Researcher: The target is a nuclear transport factor 2 family protein from Hyphomonas.

Target sequence: MSLVRFSAIAATATFCFALLTPSACAETDVTERYLEHYLSGDIAGLAPYMSETIHFHDSVSWFDGKEAVLEGLTQVFADIPDISFEESTRYRSGHDTLVDGILIFDNAGRALGVPGRVFHFEMPFAVSLREVDGKIVSHVDFVDGPTFMTQFEAQLEAEH

Starting minibinder sequence: MSKKEIRELEKSAKALKRIYKRLVEGAEEEGASDLVEDLLEEVKEKIEKVEEMDFDEENADEIDDILNDISNLLFAVIINQ

Backbone model:
């Protein structure tokens, strides 16, 4: 890269960082980064954005503390190799963010009691996050068990 | 609630019981955590409660609530197995 092109690129990059206002970048980056990692299934990538005292639950699983949340979520996603999210709505008020949409994933059949098969799901899903002092302190998942079971049963019947 | 909707509740209850039985068999063959065992026991109790109820307009809302609980508990079994 020539010295002139490198200087222009550096000035542009510095300009973008400096002119994106430190306040705006700092306040929106943590929740946005956390969501990008989570909704793409990158559980290890959550770690920099978690409070040491983060609390997670999804109505039946409760993890307290960063280590426990990372271990618990890693185990949950172990059988979900492909995940994506089609966002429908996002609400942000103060320290809280709620995102809802459709979670699209495949699930290995071992955990479903049908080893050797893979099942496909497209289900309503929402995530509520609370950010305090630049870290995520609360993460709540809202899942649709009835829709999951309906899709599972339909796939079981189709194979017979 | 209509007769059609009550028939859908019966169908859902049967489907959830079939899924429950598969998950019990999987847990027995591969082992299950204390959490998974407790969840499956709670599902069993709710299935038994629904099976003792009449599927009619008077009970339909309560049955629907219990079946939704069963669905969410079975989902929790799956993600923790």
């Amino acid at each position: 890269m020539s010295l002139v092109r490198f200087s222009a690129i550096a000035a542009t990059a510095t300009f973008c960082f400096a002119l994106l206002t430190p306040s705006a970048c700092a306040e929106t980056d943590v929740t946005e980064r956390y969501l990008e990692h989570y909704l793409s299934g990158d559980i290890a990538g959550l770690a920099p954005y978690m409070s040491e005292t983060i609390h997670f639950h999804d109505s039946v699983s409760w993890f307290d503390g960063k280590e426990a949340v990372l271990e618990g979520l890693t185990q949950v996603f172990a059988d979900i190799p492909d995940i994506s999210f089609e966002e429908s709505t996002r609400y942000r008020s103060g320290h809280d963010t709620l995102v809802d949409g459709i979670l699209i994933f495949d699930n290995a059949g071992r955990a479903l009691g049908v080893p050797g098969r893979v099942f496909h799901f497209e289900m309503p899903f929402a995530v509520s996050l609370r950010e305090v002092d630049g870290k995520i302190v609360s993460h709540v998942d809202f899942v649709d068990g009835p829709t999951f079971m309906t899709q599972f049963e339909a796939q079981l019947e189709a194979e017979h | 609630m209509s007769k059609k909707e009550i028939r859908e509740l019966e169908k859902s209850a049967k489907a959830l019981k079939r899924i429950y039985k598969r998950l019990v068999e999987g847990a027995e063959e591969e082992g299950a955590s204390d959490l998974v065992e407790d969840l499956l026991e709670e599902v069993k109790e709710k299935i038994e409660k629904v099976e003792e109820m009449d599927f009619d307009e008077e009970n339909a809302d309560e049955i629907d609530d219990i079946l939704n609980d069963i669905s969410n508990l079975l989902f929790a079994v799956i993600i923790n197995q």

Modeller: Both the structures and the effects of each change come from computational predictions, not from measurements.

Researcher: What does I78A, in the binder's third helix, do?

Modeller: The predicted effect is neutral, so the starting design remains the reference, the best design so far. The binder's Ile78 lies against Ala111, Leu112 and Phe148 of the target, while the much shorter alanine reaches only Phe148. Giving up the other contacts has no evident cost, which suggests that the bulk of this side chain contributes little overall.

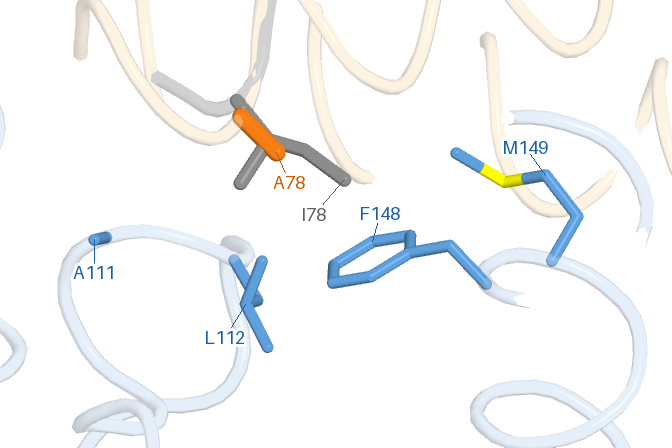
I78A with target residues Ala111, Leu112, Phe148 and Met149; in the close-ups the old side chain is gray, the new one orange and the target's residues blue. Here and below, any dashes link polar atoms that lie close in one sampled model; the description keeps to bonds found in a majority of the models.

Researcher: What about A15P, in the first helix?

Modeller: That change is predicted to weaken binding. Proline touches the target's Glu153 just as alanine does, but elsewhere the binder's Ile78 loses contact with the target's Ala111. Proline lacks the backbone NH needed for a helical hydrogen bond, so it may distort the helix and alter how the binder sits.

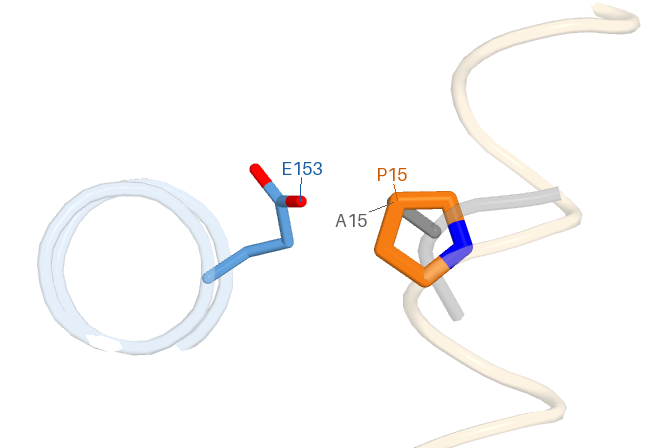
A15P beside the target's Glu153.

Researcher: How does L74I, in the third helix, compare with the reference?

Modeller: It scores far below it. The binder's Leu74 rests against the target's Met149, but the variant cannot be placed reliably on the target, so there are no new contacts to interpret. Isoleucine matches leucine in size but branches closer to the backbone. That shape may fit poorly beside the methionine or within the binder's own helices.

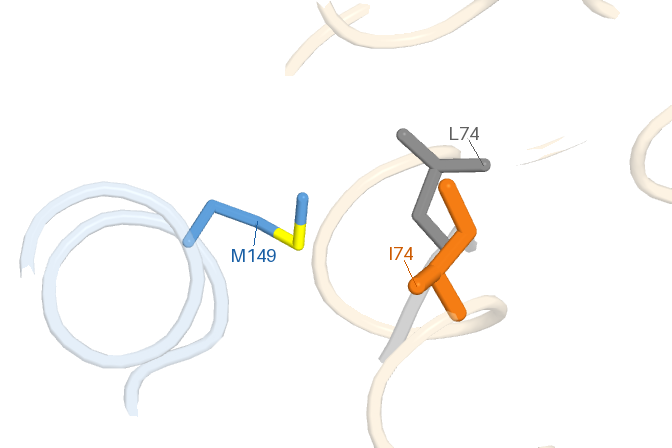
L74I next to the target's Met149.

Researcher: And I19V, in the first helix?

Modeller: This variant is expected to be a much weaker binder. In the reference, Ile19 makes hydrophobic contact with Met149 and Phe152, on one face of a target helix. Valine keeps the branching and is only one carbon smaller, yet the prediction no longer settles on a bound arrangement. I would infer that isoleucine's extra reach matters here.

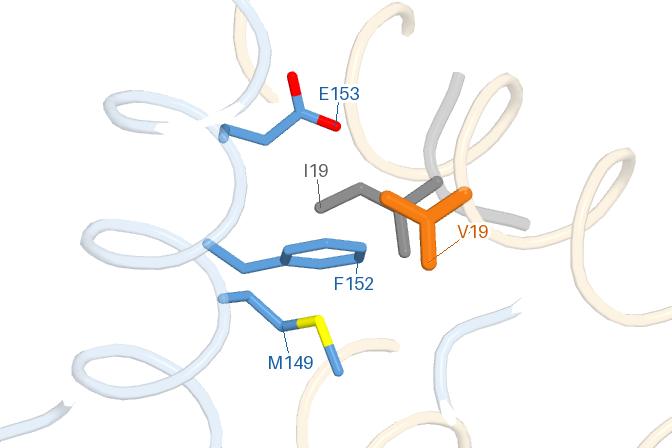
I19V with the target's Met149, Phe152 and Glu153.

Researcher: What happens with I19Y at the same position?

Modeller: The predicted effect is strongly negative. The modelled complex is too uncertain to show what replaces isoleucine's contacts with the target's Met149 and Phe152. Tyrosine's rigid ring and polar hydroxyl may be hard to accommodate. Since a smaller and a larger residue both fare badly, this site seems to need a close match in shape.

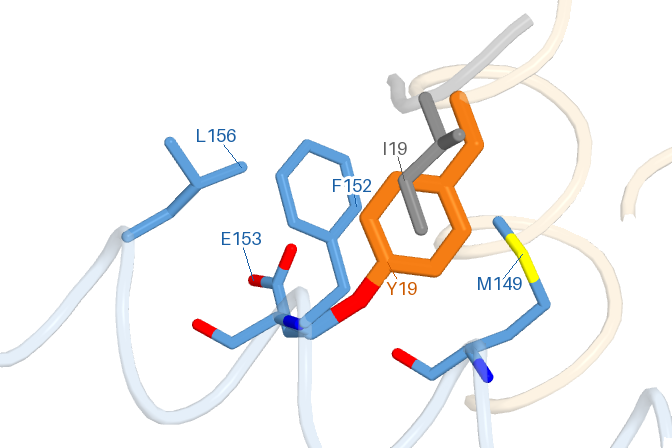
I19Y with the target's Met149, Phe152, Glu153 and Leu156.

Researcher: How does A76N, in the third helix, fare?

Modeller: It scores below the reference. The methyl group of the binder's Ala76 meets Val60 in a target loop, a pairing of small nonpolar side chains. Asparagine is larger, and a valine side chain offers its amide no hydrogen bond. That mismatch is plausible but unconfirmed, because the variant has no dependable placement.

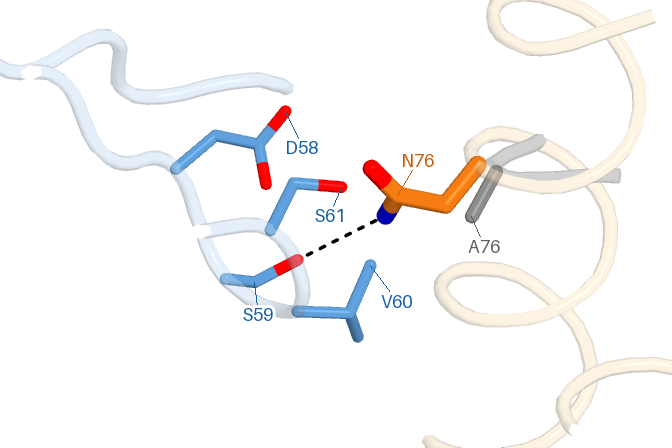
A76N alongside the target's Asp58, Ser59, Val60 and Ser61.

Researcher: What is predicted for N68H, earlier in that helix?

Modeller: The effect is negative, and the starting design is still the reference. The binder's Asn68 sits against Pro146, near the start of a target helix. A histidine ring could be too bulky for that spot, though the prediction leaves the binder's position unresolved and cannot show a clash.

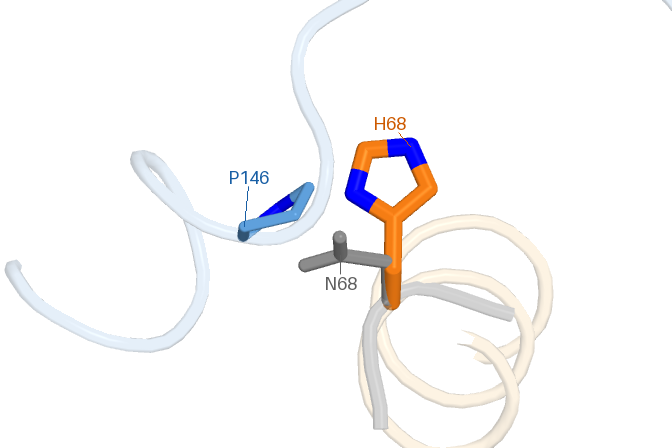
N68H beside the target's Pro146.

Researcher: What does I79M do, near the end of the third helix?

Modeller: It is predicted to strengthen binding, and this variant becomes the reference. The binder's Ile79 touches the target's Val76; methionine keeps that contact and also reaches the target's Phe148. Its longer, unbranched side chain is flexible, and its sulfur is well suited to lying against aromatic rings. Bridging these hydrophobic residues probably accounts for the gain.

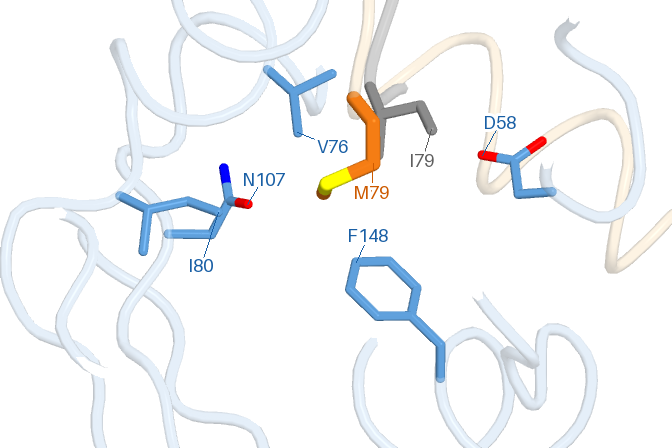
I79M among the target's Asp58, Val76, Ile80, Asn107 and Phe148.

Researcher: With I79M carried forward, what about N80H next door?

Modeller: The predicted effect is strongly positive, so N80H joins I79M in the reference. The binder's Asn80 only grazes the target's Ser61, Gln75 and Val76. His80 forms a hydrogen bond to Ser61, lies against the target's Phe63 and uses its own backbone to hydrogen-bond with Gln75.

Histidine offers polar nitrogens on a flat aromatic ring, which seems to suit a patch presenting both a hydroxyl and a phenyl group. The gain comes even though the binder's Met79 loses its contact with the target's Phe148 in this model.

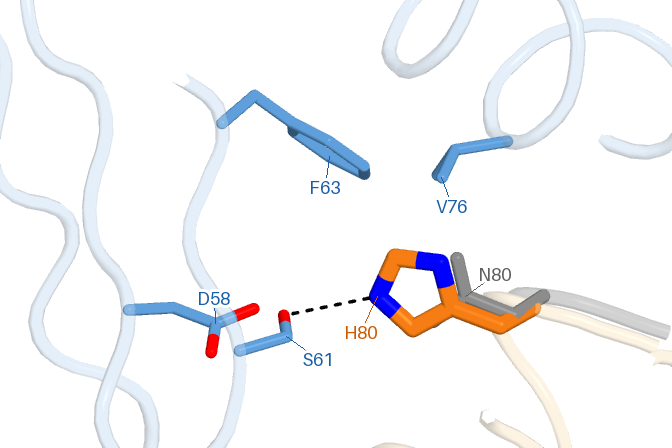
N80H with the target's Asp58, Ser61, Phe63 and Val76.

Researcher: Back in the first helix, what is the effect of R22E?

Modeller: It is predicted to weaken binding greatly. In the current reference, the binder's Arg22 lies along the target loop at Gly113 and Val114, whereas glutamate makes no consistent contact with the target. The shorter side chain may fail to reach the loop. Reversing the charge could matter too, although the contacts lost are not salt bridges, and this variant cannot separate length from charge.

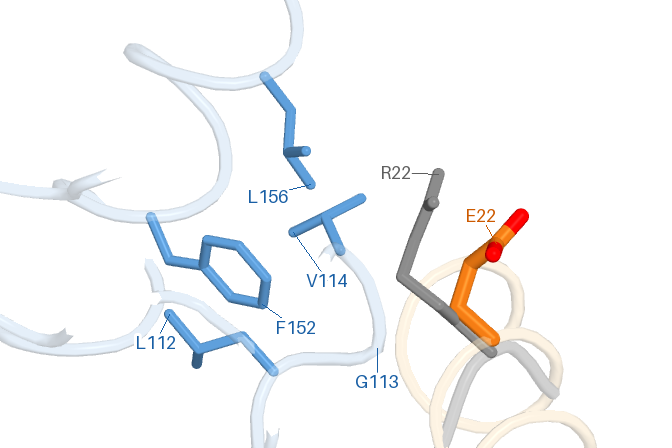
R22E with the target's Leu112, Gly113, Val114, Phe152 and Leu156.

Researcher: How about F75M, in the third helix?

Modeller: The variant is expected to be a weaker binder than the reference. The binder's Phe75 nestles among the target's Met123, Val143 and Phe148. Methionine keeps those partners and adds the target's Gly145, while the binder's Ser71 gains contact with the target's Met149. The contacts alone therefore do not explain the decline. A broad, rigid ring may fill this hydrophobic site better than a flexible chain does.

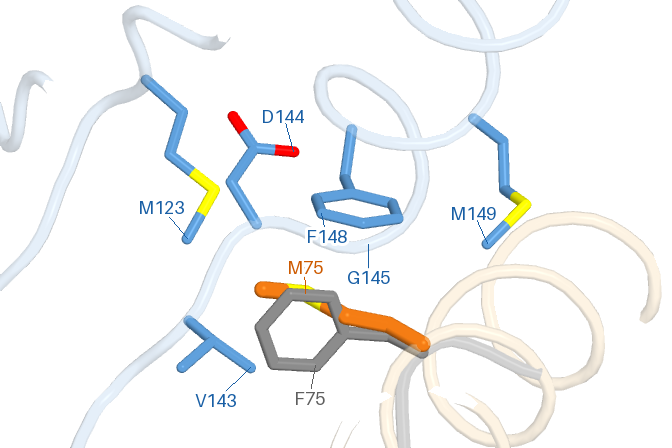
F75M among the target's Met123, Val143, Gly145, Phe148 and Met149.

Researcher: What does L39K do in the second helix?

Modeller: This one scores far below the reference. The binder's Leu39 makes nonpolar contact with the target's Val60. Lysine still touches that valine and adds a hydrogen bond to its backbone. Elsewhere, binder residues Phe75, Met79 and His80 gain contacts with the target's Gly145, Phe148 and Val76, respectively, while the binder's Arg22 comes away from the target's Gly113 and Val114.

The cost of putting a charge beside a hydrophobic side chain, or the loss at Arg22, may outweigh those additions. An extra hydrogen bond does not guarantee a better prediction.

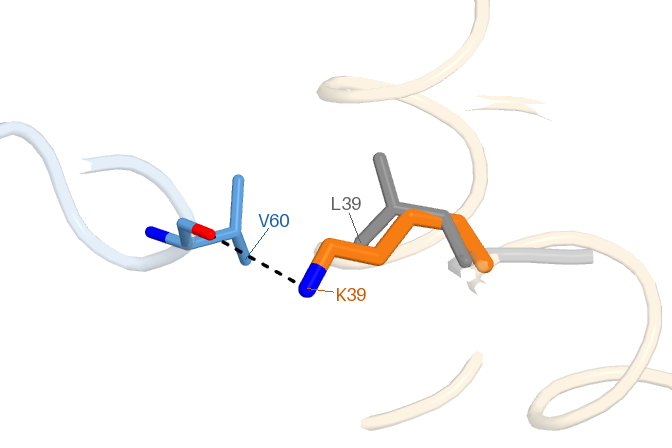
L39K next to the target's Val60.

Researcher: Returning to binder position 75, what about F75N?

Modeller: The predicted effect is large and negative. Asparagine touches the target's Gly145 and Phe148 but loses phenylalanine's contacts with Met123 and Val143. A small polar amide probably leaves this hydrophobic site underfilled. That fits the milder decline with methionine, which is nonpolar and still reaches both residues.

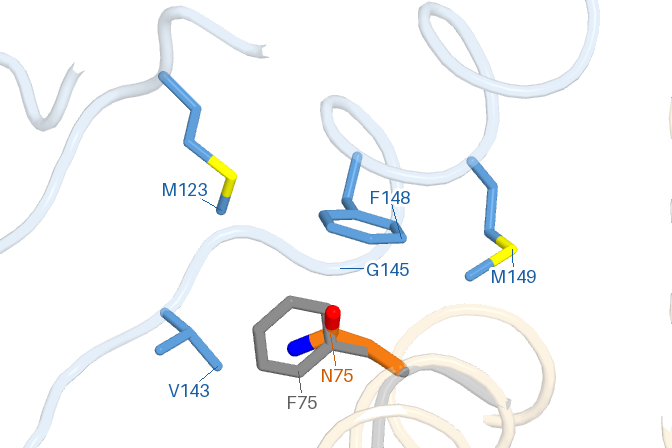
F75N with the target's Met123, Val143, Gly145, Phe148 and Met149.

Researcher: And A15S, in the first helix?

Modeller: It is predicted to weaken binding. Serine retains alanine's contact with the target's Glu153 and adds a hydrogen bond to it. Meanwhile the binder's Phe75 picks up the target's Gly145, and the binder's Gln81 loses the target's Ala111. These contacts give no clear cause. The new bond may merely replace one with water, and serine favors helices less than alanine does. A need for a stable helix here would fit the proline result as well.

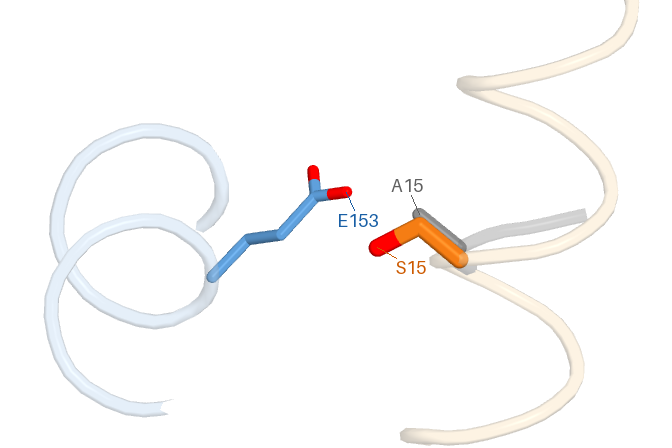
A15S beside the target's Glu153.

Researcher: What happens with G26V, further along that helix?

Modeller: It scores above the reference and is carried forward. The binder's Gly26 has no lasting contact with the target, and valine only brushes the target's Arg110, Ala111 and Gly113. Such light contact is a thin explanation. Valine may fill a little space at the edge of the interface, or replacing a flexible glycine may steady the helix.

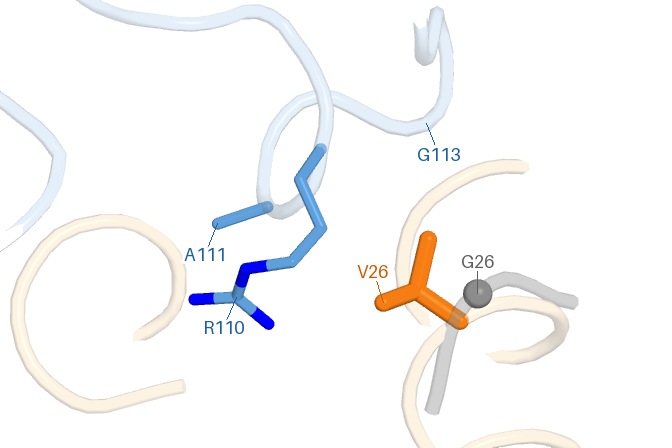
G26V with the target's Arg110, Ala111 and Gly113.

Researcher: Which design is best overall?

Modeller: The one combining G26V, I79M and N80H. It is expected to be a much stronger binder than the starting design, and its interface is predicted with confidence.

Final sequence: MSKKEIRELEKSAKALKRIYKRLVEVAEEEGASDLVEDLLEEVKEKIEKVEEMDFDEENADEIDDILNDISNLLFAVIMHQ

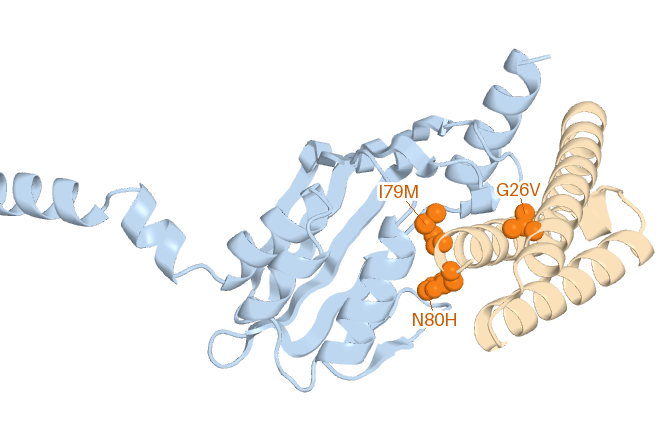
The whole final complex, with the target pale blue, the binder pale orange and the side chains changed by G26V, I79M and N80H as orange spheres.

Researcher: What does this target want from a binder?

Modeller: The predictions favor a closely fitted hydrophobic center, supplied mainly by the binder's first and third helices. They prefer an aromatic ring at position 75 against the target's Met123, Val143 and Phe148, leucine at 74 against Met149, and isoleucine at 19 against Met149 and Phe152. Position 79 benefits from flexible methionine, which spans the target's Val76 and Phe148 in the final model. Beside the target's Val60, the nonpolar Leu39 and Ala76 are favored, while position 78 tolerates trimming to alanine.

Around that center, the predictions favor histidine at binder position 80, engaging the target's Ser61, Phe63 and Gln75, and a long arginine at 22, which in the final model also hydrogen-bonds to the backbone of the target's Gly113. In the binder they also prefer alanine at 15, valine over glycine at 26, and asparagine over histidine at 68.

They argue against proline or serine at 15, glutamate at 22, and polar or charged replacements at 39, 75 and 76. At 19 and 74, even a closely related hydrophobic residue is predicted to weaken binding sharply, so side chain shape deserves as much care as polarity.